# Designing a minibinder against FabZ

The site on 3-hydroxyacyl-[acyl-carrier-protein] dehydratase FabZ mixes aliphatic and aromatic side chains with histidines, charged groups and exposed backbone. A binder has to cover the nonpolar surface without stranding polar groups away from water. No binder here has been made or assayed, so every structure and outcome is a prediction.

Target sequence: MEPVMTIEDIMKILPHRYPFLLVDRVIEKNGTDSLVAIKNVTMNEEFFNGHFPGKPVMPGVLQVEAMAQAVGLLMLEPGKIPLFMSIDNCKFRRGVVPGDQLRIEVEKIKVKRNVIVAKGKCTVDGAVACEADLKFAIQEL

Starting binder, 66 residues: GKLMSEQEMRLMKLALILVKSVDDEEDLEELLDFAKYLVRTSKDKKGAKKILKEIKKIIEEKKKNQ

Computed backbone of the complex, before any changes:
């Protein structure tokens, strides 16, 4: 399947770079209503250098950060980033390990002034790894 | 560089928001583990240790109020 956005397209919008860029491709985008992105999780991820020695598992906090980056791709122009205002109903349900493909799904709930309300979910093979209700403020870079 | 330092700061702030918003022991343990990871790996050791201390404090207060 051809991606909706390649890594080069993503890099034009998001300022994040290695090791903080957590989205490899966008595979679906429905206007500004919803977006699906992926990250292939490999043994070479920088965050496995410390999380945890001998037992690589992707931090749940970085899955929430990946949701924020996906919201940025859904909603924002180049040169802007979403800042976390609040998070509700966050659950960390299962580990994400080398060999997994993280599917990052975000849905706009509403936008009011410079505030974005979104719902985010990360899955692996159809099983939920992390989910949260997210509120962001838009910041100029 | 400066962008890398800003992204670390964003992750530290994210961890603080999350620890205030979750209550399940398993979710709190996830956040505590992340803070320990930051101390182990961050270029800003002083900032990471401050975040770990704050996260421990919030977790202790939640346990006392249960």
């Amino acid at each position: 399947m051809e991606p909706v956005m390649t890594i080069e397209d993503i890099m034009k919008i998001l300022p994040h770079r290695y090791p903080f860029l957590l989205v490899d491709r966008v595979i679906e985008k429905n206007g500004t209503d919803s977006l699906v992105a992926i990250k292939n999780v490999t043994m070479n991820e920088e965050f496995f250098n410390g999380h945890f020695p001998g037992k690589p598992v992707m931090p749940g906090v970085l899955q929430v950060e990946a949701m924020a980056q996906a919201v940025g791709l859904l909603m924002l122009e180049p040169g802007k980033i979403p800042l976390f205002m609040s998070i509700d109903n966050c659950k960390f349900r299962r580990g994400v390990v080398p060999g997994d493909q993280l599917r990052i799904e975000v849905e706009k709930i509403k936008v009011k002034r410079n505030v974005i309300v979104a719902k985010g979910k990360c899955t692996v093979d159809g099983a939920v790894a992390c989910e949260a209700d997210l509120k962001f403020a838009i910041q100029e870079l | 560089g400066k962008l890398m330092s800003e992204q670390e700061m964003r992750l530290m702030k994210l961890a603080l928001i999350l620890v205030k918003s979750v209550d399940d022991e398993e979710d709190l343990e996830e956040l505590l583990d992340f803070a320990k990871y930051l101390v182990r790996t961050s270029k800003d050791k002083k900032g990471a240790k401050k975040i770990l201390k704050e996260i421990k404090k919030i977790i202790e207060e939640k346990k006392k109020n249960q």

The binder meets the site with two helices. Changes always refer to binder residues, and each variant is built on and compared with the working design, the best so far.

1. E30H with F34N, both in helix 2, ranks worse. E30 hydrogen-bonds to the backbone of target G60 and touches target F92, whereas histidine finds no steady partner. N34 stays beside target P59 and V61 and adds backbone hydrogen bonds, but these may be poor compensation for losing an aromatic ring.

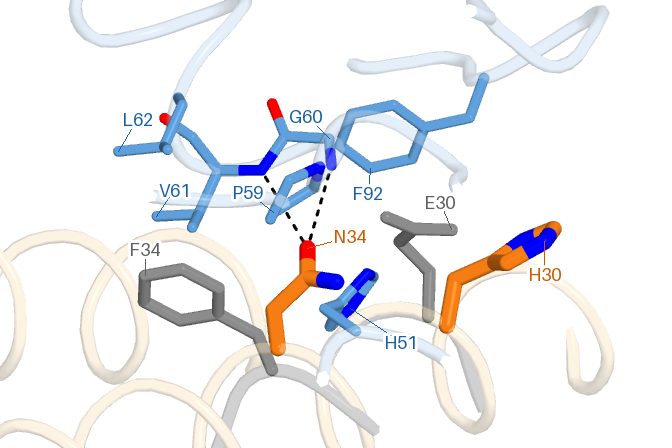
F34N and E30H near target P59, G60, V61 and F92, with old side chains gray, new ones orange and target residues blue. Each close-up shows one of several predicted models, with close polar atoms joined by dashes; the text follows the consensus of the predictions, so the two can differ.

2. E8I with I17M, in helix 1, ranks better and becomes the working design. The longer, flexible M17 keeps the contacts with target F84, S86 and I87 and also reaches M85. I8 only grazes target F20, which E8 lay against, while binder L3 and Q7 now engage target R17. Broader coverage may help, though neither change can be credited alone.

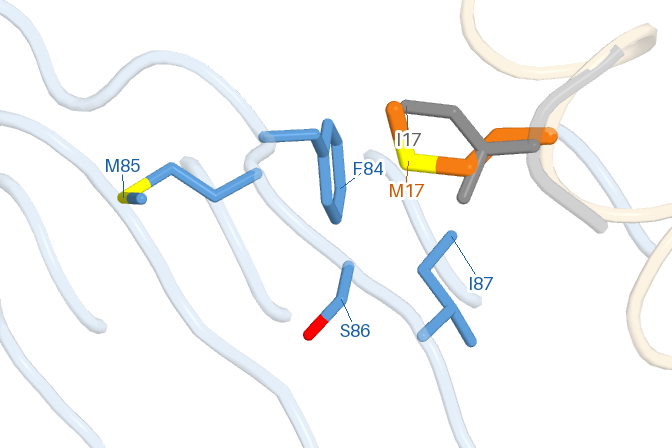
I17M beside target F84, M85, S86 and I87.

3. L14A with L18I is predicted to be tolerated, with no gain. Alanine gives up target V61, V64 and E65, keeping only F84. I18 retains the leucine's nonpolar partners and adds target F92, and binder S21 gains backbone hydrogen bonds, which may offset the loss. The working design stands.

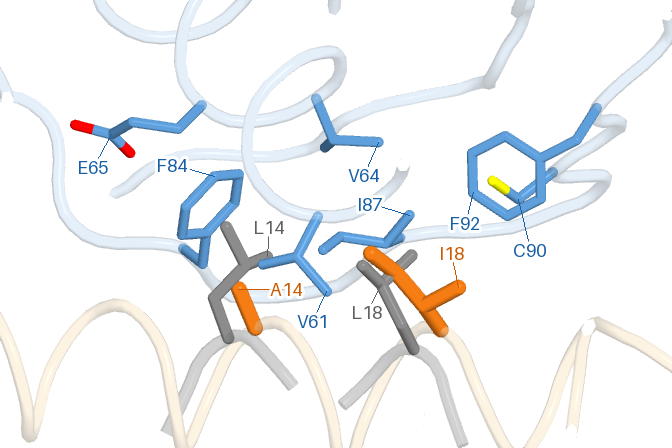
L18I and L14A among target V61, V64, F84, I87 and F92.

4. The variant carrying L11Y, L14D and E30N ranks far worse. Y11 keeps the leucine's contacts, but D14 leaves target V61 and V64 and places a negative charge near target E65, a likely source of repulsion. N30 also loses the hydrogen bonds that E30 now makes to target H51 and G60.

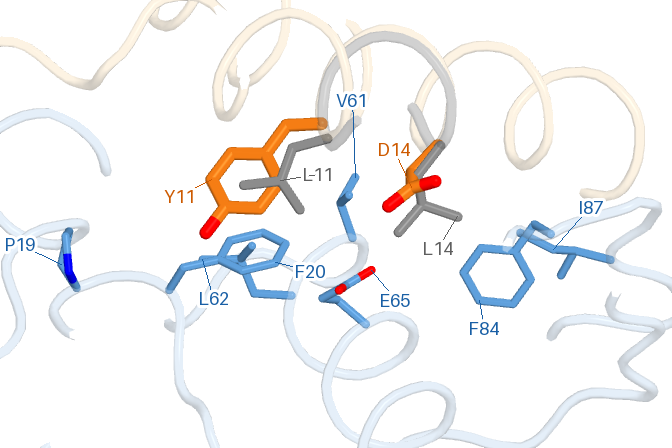
L11Y and L14D near target F20, L62, E65 and F84.

5. R10K with L11K is predicted to be severely damaging. R10 only brushes target H16, so K10 has little to lose. L11 lies against target F20, L62 and E65, and lysine keeps only L62. A charge in this largely nonpolar spot is the likelier problem.

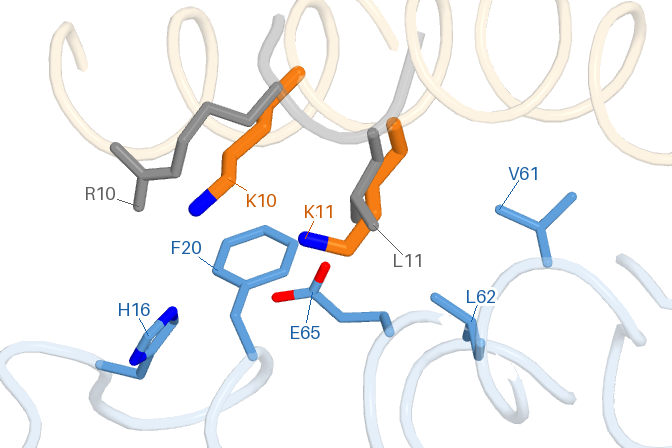
L11K and R10K near target H16, F20, L62 and E65.

6. With Q7M and Y37W, the binder is less likely to bind, by the model. Q7 hydrogen-bonds to the backbone of target R17, and Y37 to target E46. M7 lies against target H16 and F20, and W37 against F47 and G50, but both bonds disappear. Either loss could contribute.

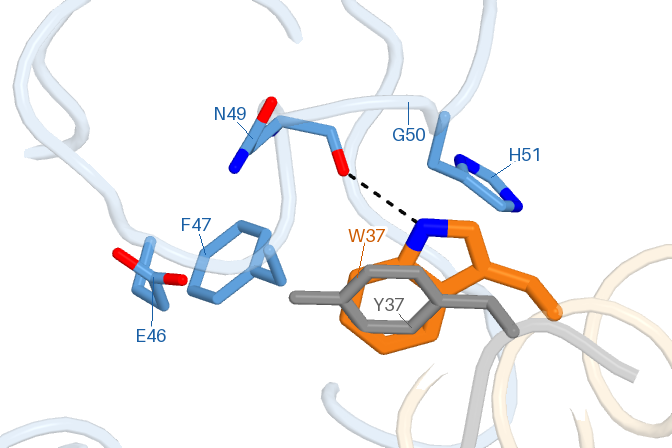
Y37W beside target E46, F47 and G50.

7. A15I with L38H ranks far worse. The larger I15 presses against target V61, which alanine scarcely reaches, and H38 loses the leucine's light touch on target F20. These small differences do not explain the drop, though crowding or disturbed packing between the binder's helices is possible.

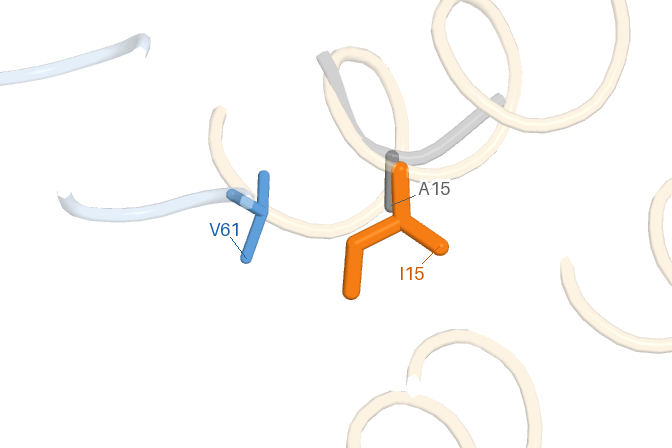
A15I beside target V61.

8. A15E with Y37R is predicted to be damaging. R37 forms a salt bridge with target E46 and bonds to the backbone of target N49, but gives up the tyrosine's contact with F47 and G50. E15 sets a carboxylate against nonpolar target V61, which may cost more than the salt bridge returns.

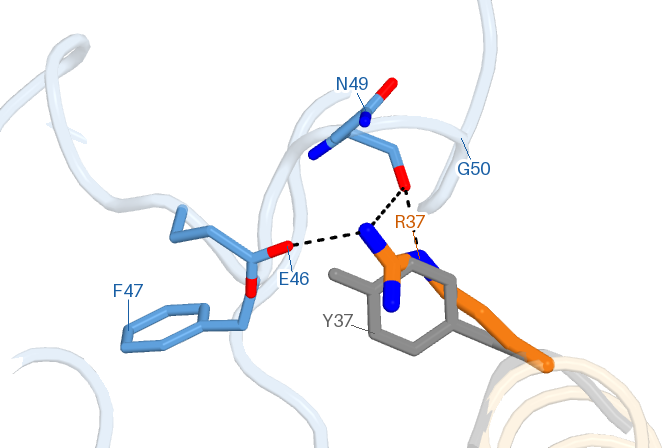
Y37R near target E46, F47, N49 and G50.

9. M17V with Y37E ranks about the same and is not kept. Valine loses target M85 but still covers F84, S86 and I87. E37 retains only target G50. Neither the methionine's reach nor the tyrosine's ring appears essential.

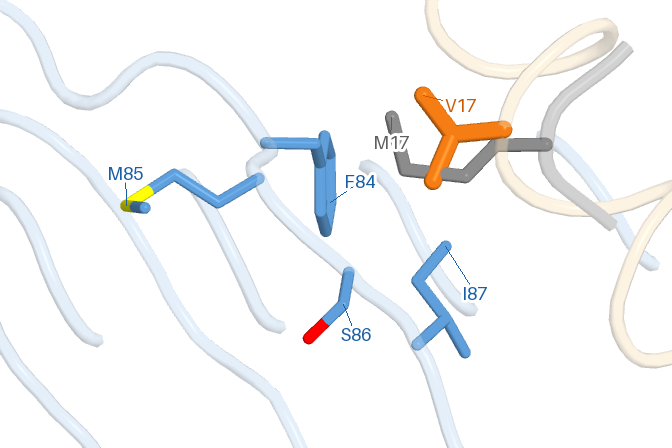
M17V along target F84 to I87.

10. M17I with F34P makes binding much less likely, by the model. I17 restores the starting residue and drops target M85. P34 keeps target H51 and P59 but loses V61 and L62. Proline also lacks the backbone NH that a helix needs, and distortion of helix 2 would fit the loss of binder E30's bond to target G60.

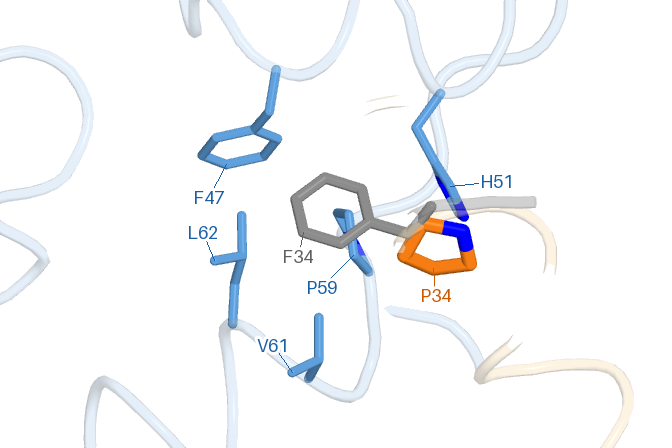
F34P near target H51, P59, V61 and L62.

11. Together, L3R, E30D and T41K are predicted to be advantageous, and all three enter the working design. T41 has no steady partner, whereas the long, positive K41 forms a salt bridge with target E46. The shorter D30 preserves the hydrogen bonds to target H51 and G60. R3 stays against target R17 despite their like charges. The salt bridge is a plausible source of the gain, but it is not tested alone.

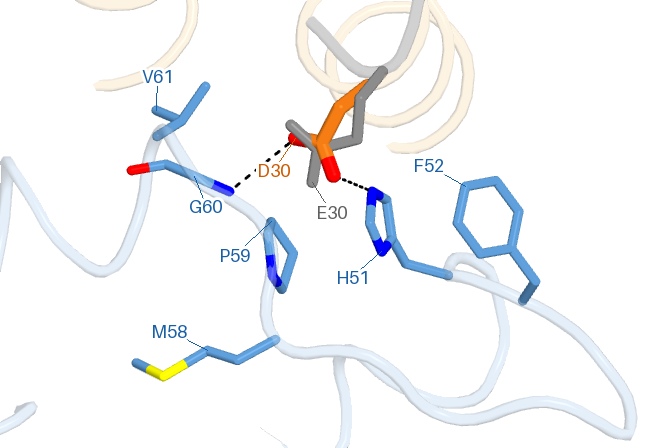
E30D beside target H51, P59 and G60.

12. L14Y with D27F ranks far worse. Y14 keeps target E65 and F84 but loses V61, suggesting that the ring fits poorly where leucine sat. F27 touches target F92 just as aspartate did, so it adds nonpolar bulk without finding a new partner.

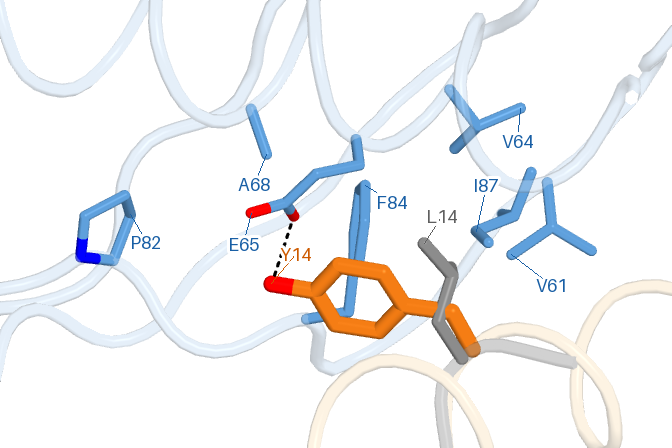
L14Y among target V61, V64, E65 and F84.

13. Q7N with F34D lowers the predicted likelihood of binding. The shorter N7 loses the bond to target R17. D34 hydrogen-bonds to target H51, G60 and V61, but abandons F47 and L62, and binder D30 loses its own bonds to H51 and G60. As with asparagine, polar contacts seem a poor substitute for the ring at 34.

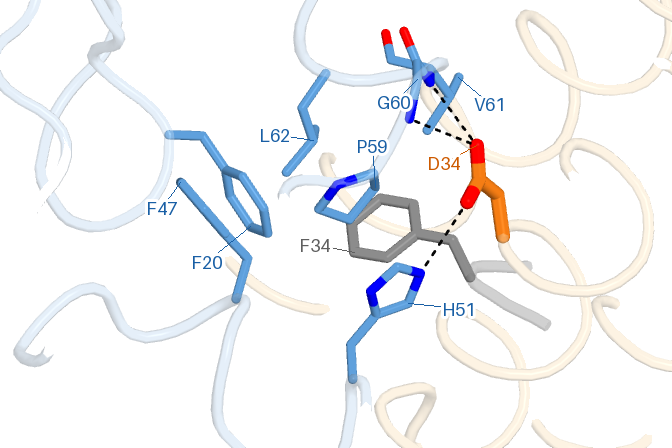
F34D near target F47, H51, G60, V61 and L62.

14. L11H with L18K ranks far worse. The model cannot place this variant reliably, so its contacts are unknown. Both leucines occupy mostly nonpolar surroundings, with L18 against target V61, V64, I87 and C90, where burying a lysine would probably be costly.

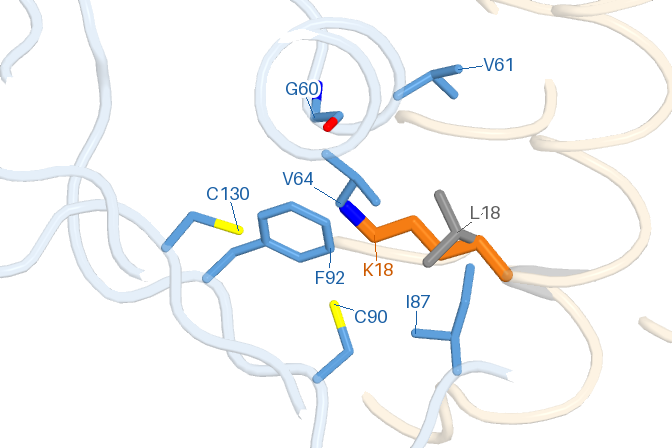
L18K near target V61, V64, I87 and C90, with the variant laid onto the earlier design's pose.

15. L11A with L18T is predicted to be highly damaging. A11 keeps target F20 but loses L62 and E65, while the smaller, more polar T18 only skims V64, I87, C90 and F92. No charge is introduced, so underfilling these two spots is a reasonable explanation.

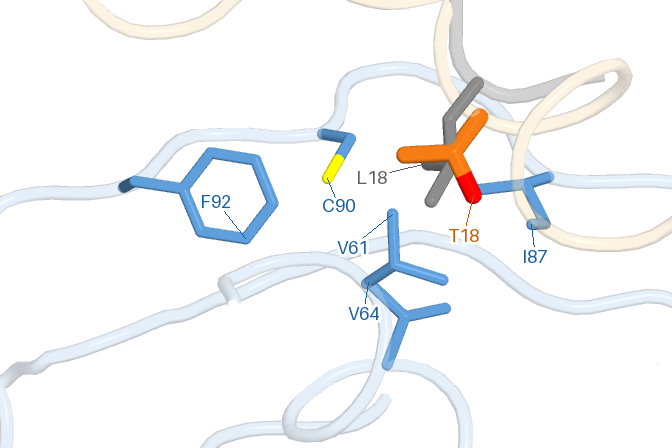
L18T near target V64, I87, C90 and F92.

16. L31I with D33G ranks better and is carried forward. I31 touches target V61 as leucine did. Glycine removes a carboxylate from beside target F52 and makes only faint contact there. Binder D30 now bonds to target H51 through backbone, binder L18 reaches F92, and binder F34 reaches F20. Helix 2 may settle more closely, though the two changes cannot be separated.

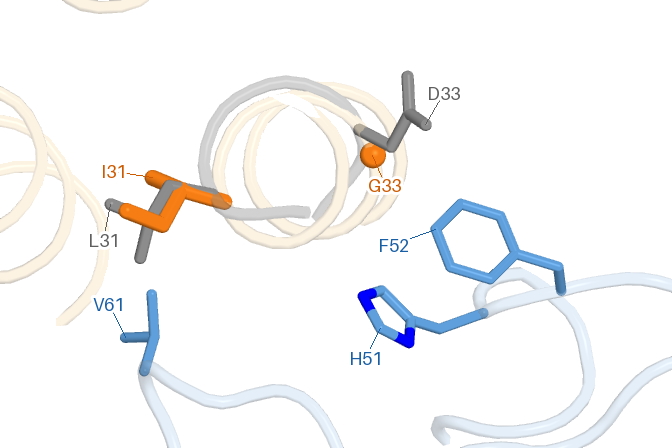
D33G and L31I near target H51, F52 and V61.

17. R10H with Y37W leaves the ranking about level and is not adopted. H10 trades target I81 for F84 and a hydrogen bond to E65. W37 loses the bond to target E46 but spreads across F20, E46, F47 and G50. Tryptophan can evidently fit here, so it need not be the cause of the drop in variant 6.

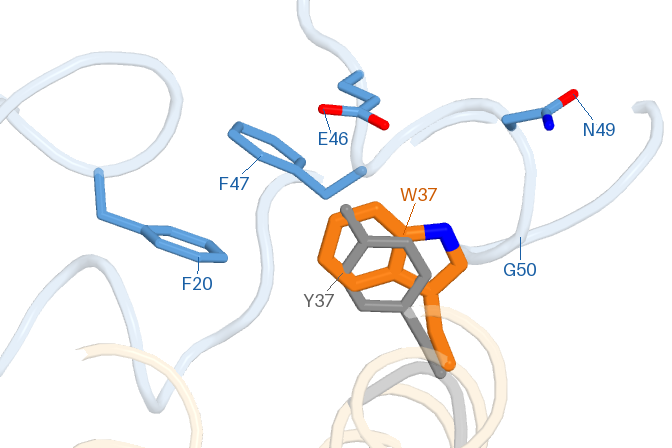
Y37W among target F20, E46, F47 and G50.

18. Q7T with V22L is predicted to be tolerated, without improving on the working design. T7 keeps target F20 but loses the bond to R17, which therefore seems dispensable in this setting. In the binder's loop, L22 adds target F92 to the valine's contact with C90, while binder L18 loses F92.

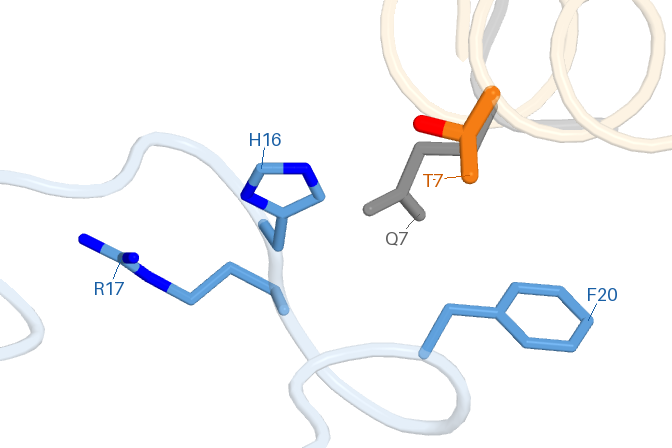
Q7T beside target H16, R17 and F20.

19. M4I with I8V ranks about the same, so the working design stays. M4 rests on target P19 and F20, whereas I4 only brushes Y18 and P19. V8, like isoleucine, hardly meets target F20. This end of helix 1 appears forgiving of nonpolar swaps.

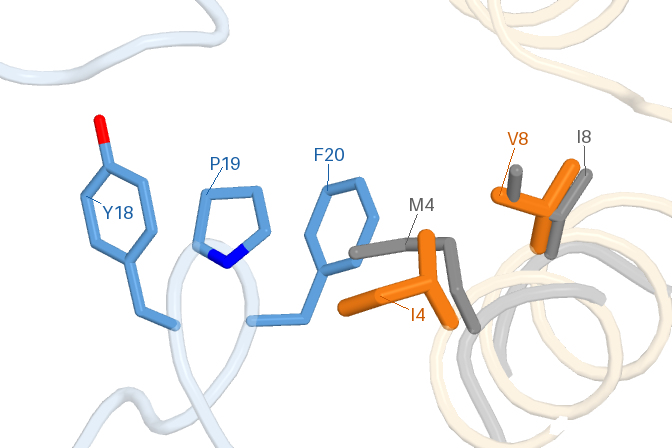
M4I and I8V near target Y18, P19 and F20.

The best design overall is variant 16, which carries L3R, E8I, I17M, E30D, L31I, D33G and T41K. It ranks far better than the start, and its interface is predicted with confidence.

Final sequence: GKRMSEQIMRLMKLALMLVKSVDDEEDLEDILGFAKYLVRKSKDKKGAKKILKEIKKIIEEKKKNQ

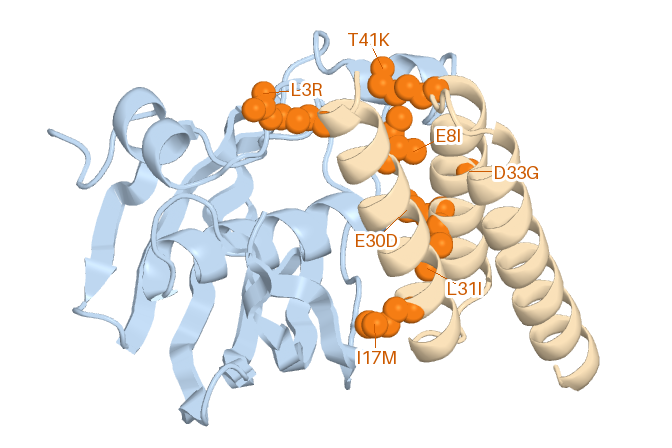
The final complex, with the target pale blue, the binder pale orange and side chains that differ from the start as orange spheres.

Every variant combines changes, so the preferences at single positions are inferences. The predictions favor a nonpolar center: leucine at binder position 11 against target F20 and L62, leucine or isoleucine at 18 against V61, V64 and I87, and phenylalanine at 34 over P59, V61 and L62. Position 14 suits leucine, with alanine tolerated alongside I18, and 17 suits methionine or valine along target F84 to I87.

Around this center, they favor an acidic residue at 30 near target H51 and G60, glycine at 33 paired with isoleucine at 31, and lysine at 41 facing target E46. Binder positions 4, 7, 8, 10, 22 and 37 allow some variety. They disfavor polar or charged replacements at 11, 18 and 34, shrinking 11 and 18 together, aspartate or tyrosine at 14, enlarging A15, and proline within helix 2.